The starting design was a 125-residue nanobody against a PadR family transcriptional regulator from Micrococcaceae, possibly a single domain of it. Numbering is sequential along each chain and follows no antibody scheme.

Target: MTEEPTILGTQEAIDTDVGEFPQVWQRAVLPLRLLTELGKGPNYGYAVAASMVGHGFSRVKGATLYPALSKLELDGFLSTSWEDGQGGPGRKVYQLTEQGREELQRLEHAWSAFHVQVTGR

Starting nanobody: QVQLVETGGGLVQTGGSLRLSCKASGRTFSYYYAGWFRQAPGKERDFVAKISWSGKFTTYADSVKGRFTISRDNASNMVYLLMNNLKPEDTAVYYCAAAWSFGPLTTENEDYLYWGQGTQVTVSS

Backbone model:
């Protein structure tokens, strides 16, 4: 006779707007995370923020999100285009440039090296 | 952390060529953007060229476009400046520099974190 655990099937509600890791860490990697999300394809700023929440990050407010996207565009890592609204306001679409794809690779490599430095391994 | 050492300077006649080399220390140099600057006597240090961390994207000062070529070899931690068709106004101390970010401000002295000691280039008439 084997007895199964009785708690199976209960799932705690998770607040999808608050990430599990320190906010200072999440803020520090924001450029890398934005480039990572846009590496999946062109997208709207709000949709990028929502996708980050789906990956366990805190929801990035517009006052932080859009200046970060604008900096990446100014530095040449993103391009933007305008998508006309169909009965509503239009939307700005962000897309990685070729230089942006290289920057994503650089930051990924640097993050891997930094992890080793931080952990001493 | 990053140390930079320039070599390859010297005396050359107008129309001649030189190749400057910059040897970088440190395993993290391949993550840095690099550049060359120059300073003539009594003048401010001026931008010459910059190159992305991968070597794929380059920018040149207008005064050297078509004559100078920046390149890098990350396997050997080297950055190069090939200078062709040299002119007397190219006479200066040339400095290798490294920056973390690329952006439009990396043509400014203030954006570069690490600098070499410089190498003298003198172009005679």

The nanobody sat mainly along a target helix running through E98, E102, R106 and A113. CDR2 covered the acidic end, CDR1 lay toward the other, and CDR3 touched the middle while reaching across to the target's L74 and F77. All structures and outcomes here were computed, and none was confirmed by experiment.

## Variant 1: Y31H/S54H/F102M

Y31H/S54H/F102M was a large predicted setback against the starting design. The binder's Y31 had lain against target H109, A110 and A113, S54 had hydrogen-bonded to target E102, and F102 had rested on target F77. The variant could not be placed reliably, and with all three loops altered, no single replacement could be blamed.

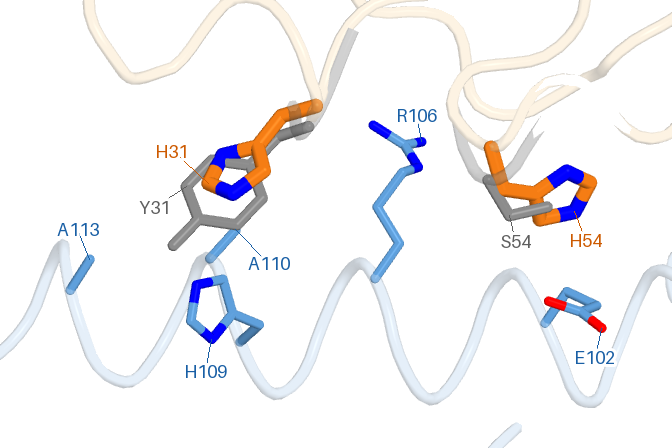
Y31H and S54H near target E102, R106 and H109, with old side chains gray, new ones orange and target residues blue. The close-ups each come from a single predicted structure, whose polar contacts are dashed; the description keeps to bonds found in a majority of the models.

## Variant 2: S52R/P104F

For binding, S52R/P104F was predicted to be strongly detrimental. The binder's S52 had grazed target E102, and P104 had leaned on target L74. Arginine beside a glutamate looks attractive, but no dependable binding mode emerged. Both replacements added bulk, and losing proline may also have reshaped CDR3.

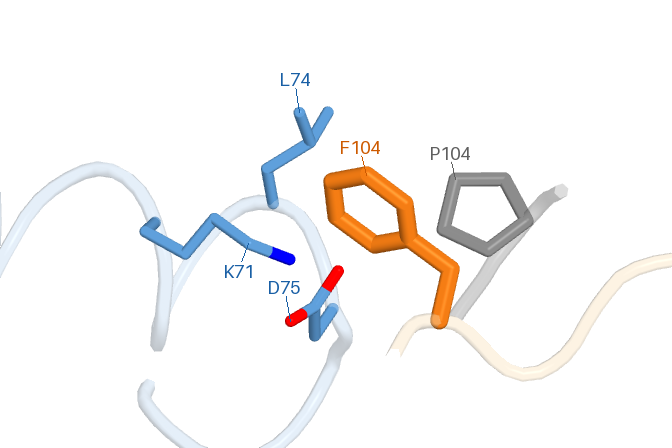
P104F laid onto the earlier pose, with target K71, L74 and D75.

## Variant 3: Y31R/Y33F/G103A

Carrying Y31R/Y33F/G103A, the binder was expected to attach far less firmly. Its position became uncertain. Phenylalanine lacked the hydroxyl with which binder Y33 had bonded to target E103, and arginine at 31 would have brought positive charge near target R106. Binder G103 had only brushed target D75, although alanine could have restricted the loop.

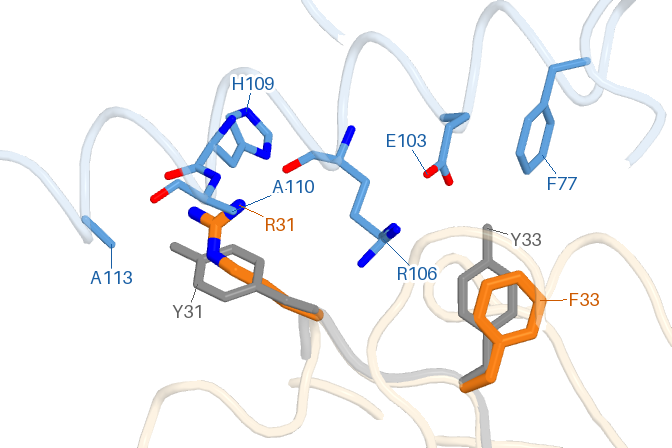
Y31R and Y33F laid onto the earlier pose, with target E103, R106 and H109.

## Variant 4: S30K/W53Y/F102K

Predicted affinity improved after S30K/W53Y/F102K, and this became the best design so far. Binder Y53 lay against target E102 and R106 as the tryptophan had, and K102 still rested on target F77. Position 30 made no lasting contact either way, while binder W100 stopped packing against target R106. These contacts did not explain the gain, though added positive charge may have suited this largely acidic surface.

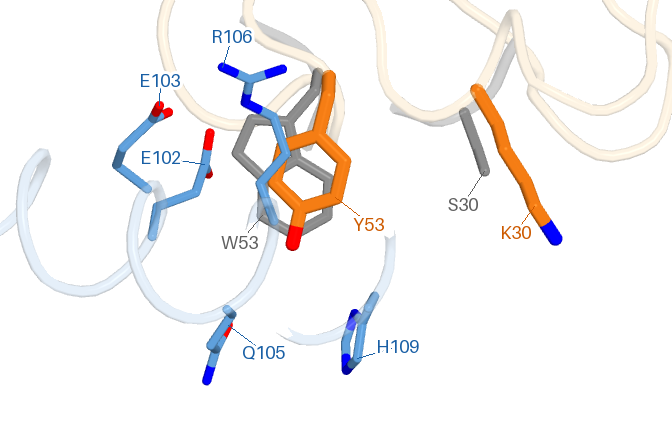
W53Y and S30K, with target E102, Q105 and R106.

## Variant 5: Y31D/S54K/P104K

With Y31D/S54K/P104K, the modelled hold loosened sharply relative to variant 4, leaving no trustworthy placement. Aspartate offered little to cover the target's A110 and A113. The lysines replaced binder S54, bonded to target E102, and P104, by then against target D75. Putting positive charges near those acids was not enough in this combination.

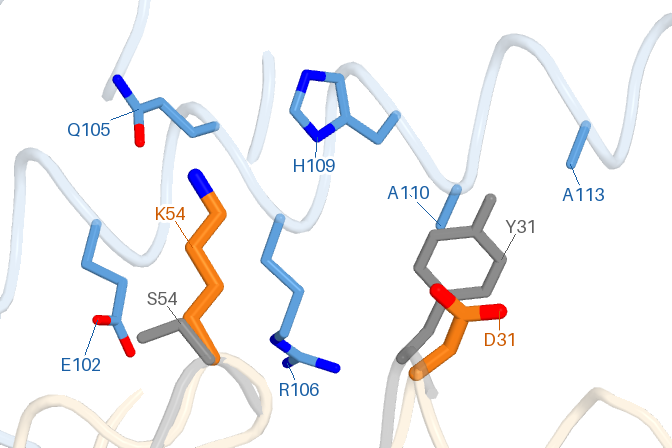
Y31D and S54K laid onto the earlier pose, with target E102, R106 and A110.

## Variant 6: Y53D/F57Y/K102R

Y53D/F57Y/K102R was a major computed setback, with no credible docked structure. Binder F57 had covered target E98, Q99 and E102, and K102 had met target F77; both received fairly conservative replacements. Y53D was the likelier culprit, trading a ring against target E102 and R106 for a charge that the glutamate could repel.

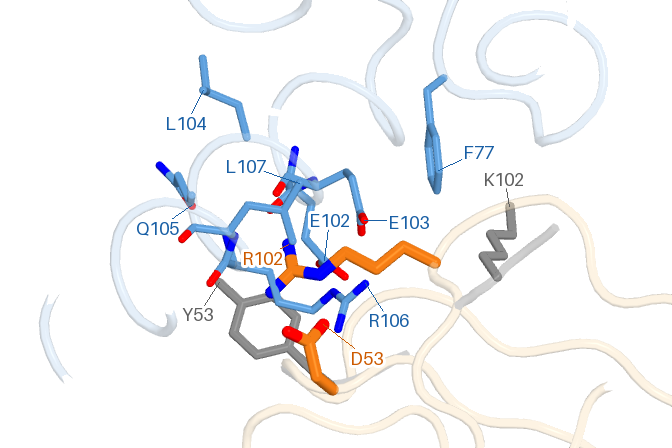
K102R and Y53D laid onto the earlier pose, with target F77, E102 and R106.

## Variant 7: Y31S/Y33H/Y53H

Y31S/Y33H/Y53H was predicted to harm binding severely. It removed the binder tyrosines gathered around target R106, including the one bonded to target E103, and the complex became ill-defined. The smaller, more polar side chains probably covered the helix too poorly.

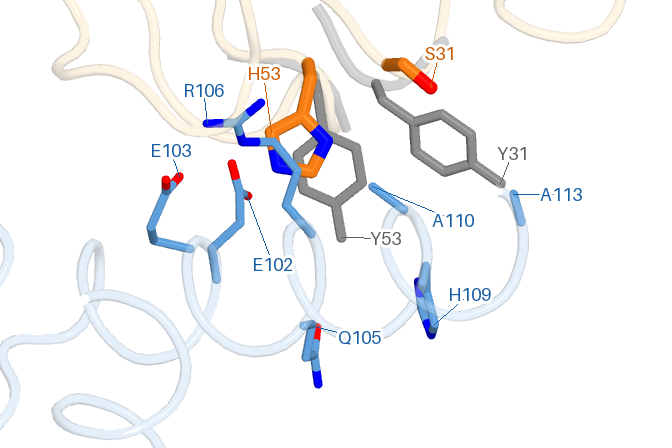
Y31S and Y53H laid onto the earlier pose, with target E102, R106 and H109.

## Variant 8: Y31V/Y53H/G103H

With Y31V/Y53H/G103H, the binder was expected to attach much more weakly, and its orientation was unresolved. Valine kept position 31 hydrophobic but lacked a ring's reach across target H109, A110 and A113. Histidine also shrank the ring beside target R106 and added bulk where binder G103 had skimmed target D75, so the cause remained ambiguous.

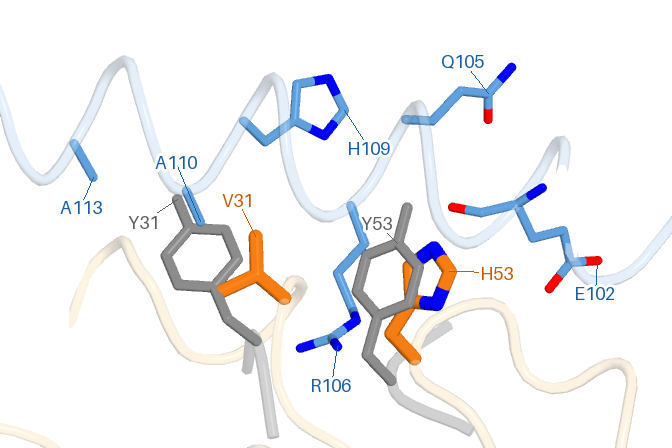
Y31V and Y53H, with target E102, R106 and A113.

## Variant 9: Y33F/S52K/Y53N

Computed affinity fell steeply after Y33F/S52K/Y53N. The binder gave up the Y33 hydroxyl bonded to target E103, the S52 hydroxyl now bonded to target E102, and the Y53 ring against target E102 and R106. No convincing arrangement remained to show whether lysine could reach the glutamate.

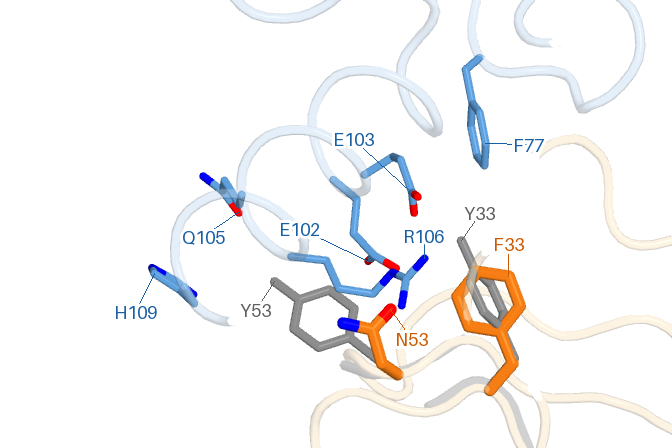
Y53N and Y33F laid onto the earlier pose, with target E102, E103 and R106.

## Variant 10: P104A/T107D

P104A/T107D tightened the predicted hold and displaced variant 4 as the best design so far. Binder A104 gave up the proline's contact with target D75, and position 107 had no persistent target contact before or after. Binder W100, however, gained packing against target L107. That suggested CDR3 had settled differently, though either replacement could have been responsible.

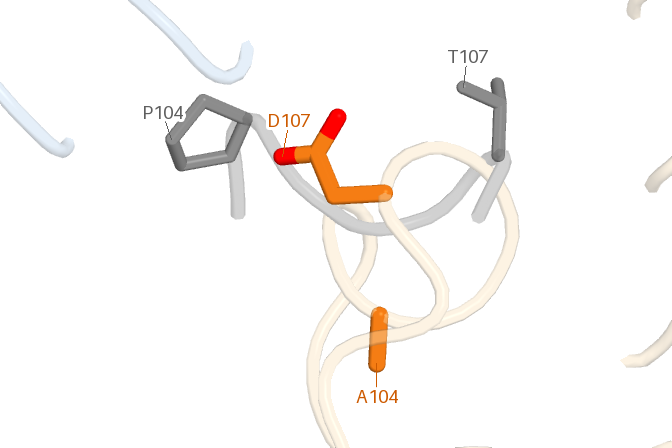
P104A and T107D, with the old binder laid onto the new pose and no target residue close enough to draw.

## Variant 11: Y31F/L113N

Y31F/L113N was a roughly neutral change in the prediction, so variant 10 was retained. Binder F31 reproduced the tyrosine's packing on target H109, A110 and A113 and its backbone hydrogen bond to target R106, suggesting that the hydroxyl was dispensable. Binder position 113 made no steady contact as leucine or asparagine.

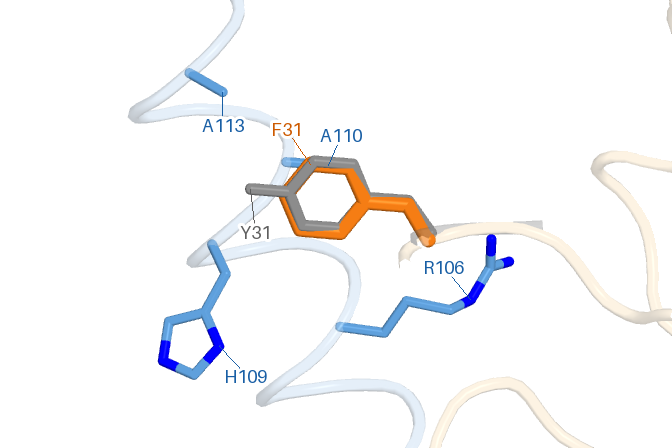
Y31F, with target R106, H109, A110 and A113.

## Variant 12: S52K/S54N/F57R

For modelled binding, S52K/S54N/F57R was highly detrimental, and the nanobody found no well-supported position. Both binder serines had bonded to target E102, while F57 had spread over target E98, Q99 and E102. Long, flexible cations apparently could not substitute for this close fit, despite the complementary charge.

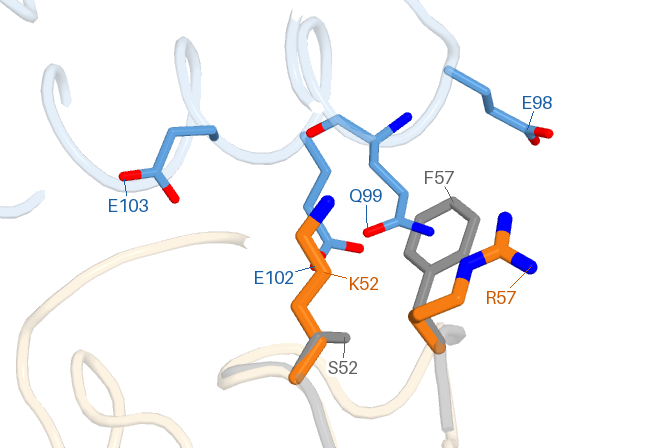
F57R and S52K laid onto the earlier pose, with target E98, Q99 and E102.

## Variant 13: Y31F/E110L/Y112K

Carrying Y31F/E110L/Y112K, the binder was predicted to attach more firmly than variant 10, making this the best design so far. Binder F31 again kept the tyrosine's contacts, and CDR3 positions 110 and 112 engaged no target residue consistently, before or after. Since Y31F had appeared in a neutral variant, the CDR3 pair may have helped through loop shape or a more positive charge. The contacts themselves offered no explanation.

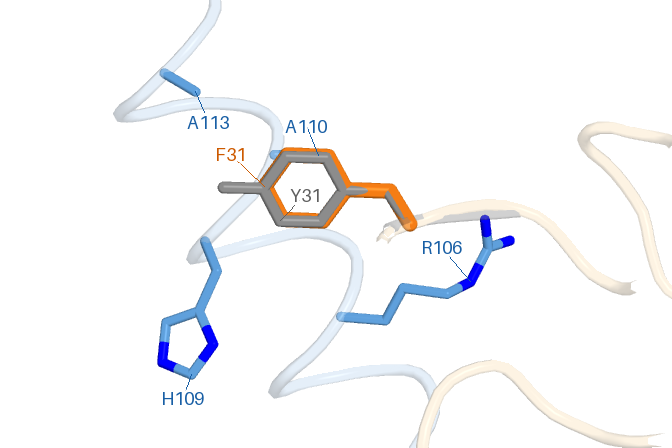
Y31F beside target R106, H109, A110 and A113.

## Variant 14: S101Y/K102N

Expected affinity after S101Y/K102N was reduced relative to variant 13. In that design, binder K102 hydrogen-bonded to target Q99 and the backbone of target D75 while packing against D75 and F77. Asparagine only grazed these residues, probably being too short to bridge them. Binder Y101 also lost the serine's faint contact with target R106.

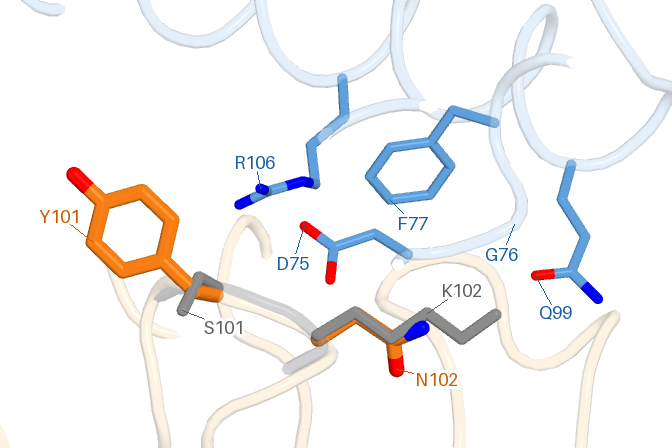
K102N and S101Y, with target D75, F77, Q99 and R106.

## Variant 15: F31W/Y33W/Y53D

With F31W/Y33W/Y53D, the computed hold loosened drastically, and the docking became unreliable. Tryptophan may have been too large for binder position 31, over target A110 and A113, or for 33, where it removed the hydroxyl bonded to target E103. Y53D again put an acid where a ring had met target E102, so the tryptophans could not be judged separately.

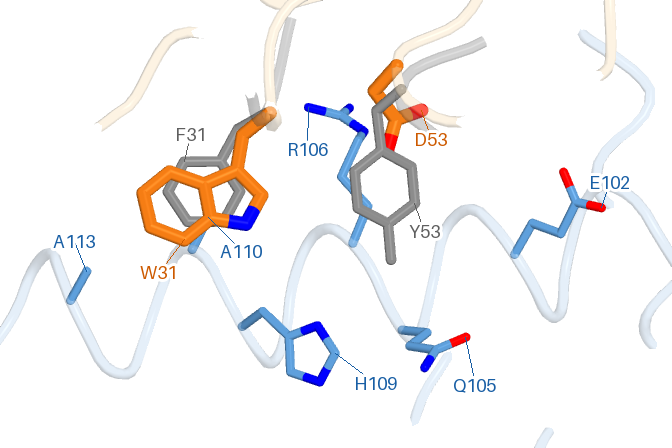
F31W and Y53D, with target E102, R106 and A110.

## Variant 16: F31Y/K102Y/D107P

F31Y/K102Y/D107P was a large predicted step backward. Binder Y31 kept the same contacts and W100 regained packing on target R106, but Y102 lost the lysine's hydrogen bonds and only skirted target D75, F77 and Q99. That loss seemed the likeliest cause, although proline at binder position 107, without steady target contact itself, could have distorted CDR3.

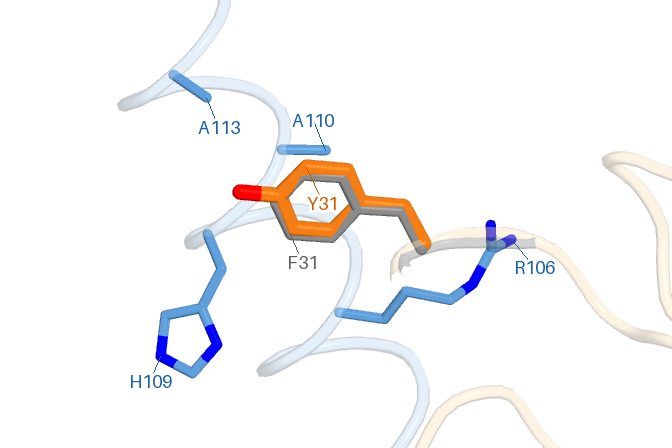
F31Y, with target R106, H109, A110 and A113.

## Variant 17: F31Y/K102F/A104L

F31Y/K102F/A104L was expected to be very damaging to binding. Binder position 31 again kept its contacts, and L104, like alanine, had no stable target partner. F102 made only glancing contact with target D75, F77 and Q99. Restoring the original phenylalanine thus forfeited the hydrogen bonds, strengthening the inference that this site favored lysine's long chain and terminal amine.

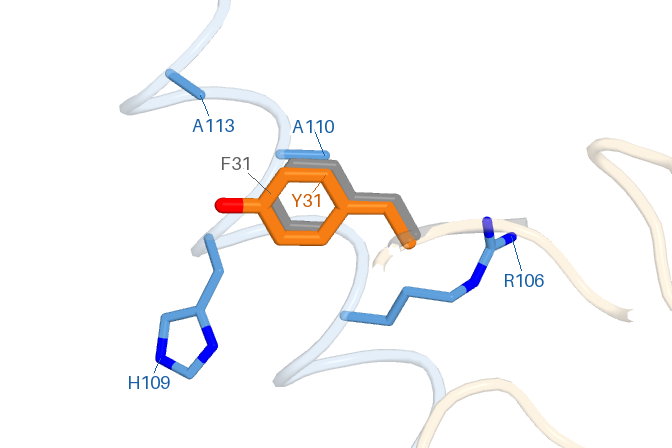
F31Y near target R106, H109, A110 and A113.

## Variant 18: S54K/W100D/S101D

Carrying S54K/W100D/S101D, the binder was predicted to attach far less firmly, with no reliable placement. Binder W100 had packed against target L107 and A110, a nonpolar patch poorly suited to aspartate, and its backbone had bonded to target R106. S54K removed a hydroxyl bonded to target E102, and a second acid where S101 had brushed R106 did not rescue the combination.

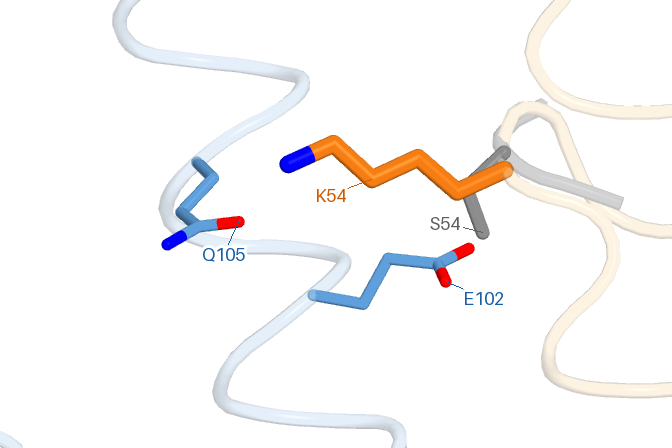
S54K laid onto the earlier pose, with target E102 and Q105.

## The resulting design

The best design overall was variant 13, carrying S30K/Y31F/W53Y/F102K/P104A/T107D/E110L/Y112K. Its predicted binding was far better than that of the start, though confidence in the modelled interface was only moderate.

Final nanobody: QVQLVETGGGLVQTGGSLRLSCKASGRTFKFYYAGWFRQAPGKERDFVAKISYSGKFTTYADSVKGRFTISRDNASNMVYLLMNNLKPEDTAVYYCAAAWSKGALTDENLDKLYWGQGTQVTVSS

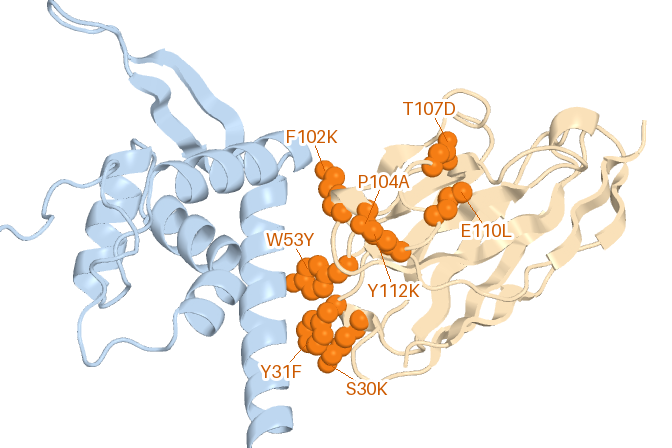
The whole final complex, with the target pale blue, the binder pale orange and side chains differing from the start as orange spheres.

## What this target wants

The predictions favored aromatic cover along the target helix. On the binder, that meant phenylalanine or tyrosine at 31 over target H109, A110 and A113, tyrosine at 53 against target E102 and R106, phenylalanine at 57 over target E98 and Q99, and tryptophan at 100 against target L107 and A110. Target R106 also bonded to the binder backbone at 31 and 100.

For the target's acids, the predictions favored well-placed hydroxyls: binder Y33 for target E103, and binder S52 and S54 for target E102. Binder position 102 fared best as lysine, linking the target's D75 backbone to Q99 beside F77.

The changes to avoid, by these predictions, were long cations in place of those serines, small or charged residues in place of the rings, and asparagine or aromatics in place of K102. Gains came with CDR3 replacements at or beyond the edge of the interface while the central contacts were largely preserved. Because every variant combined replacements, each of these preferences remains an inference.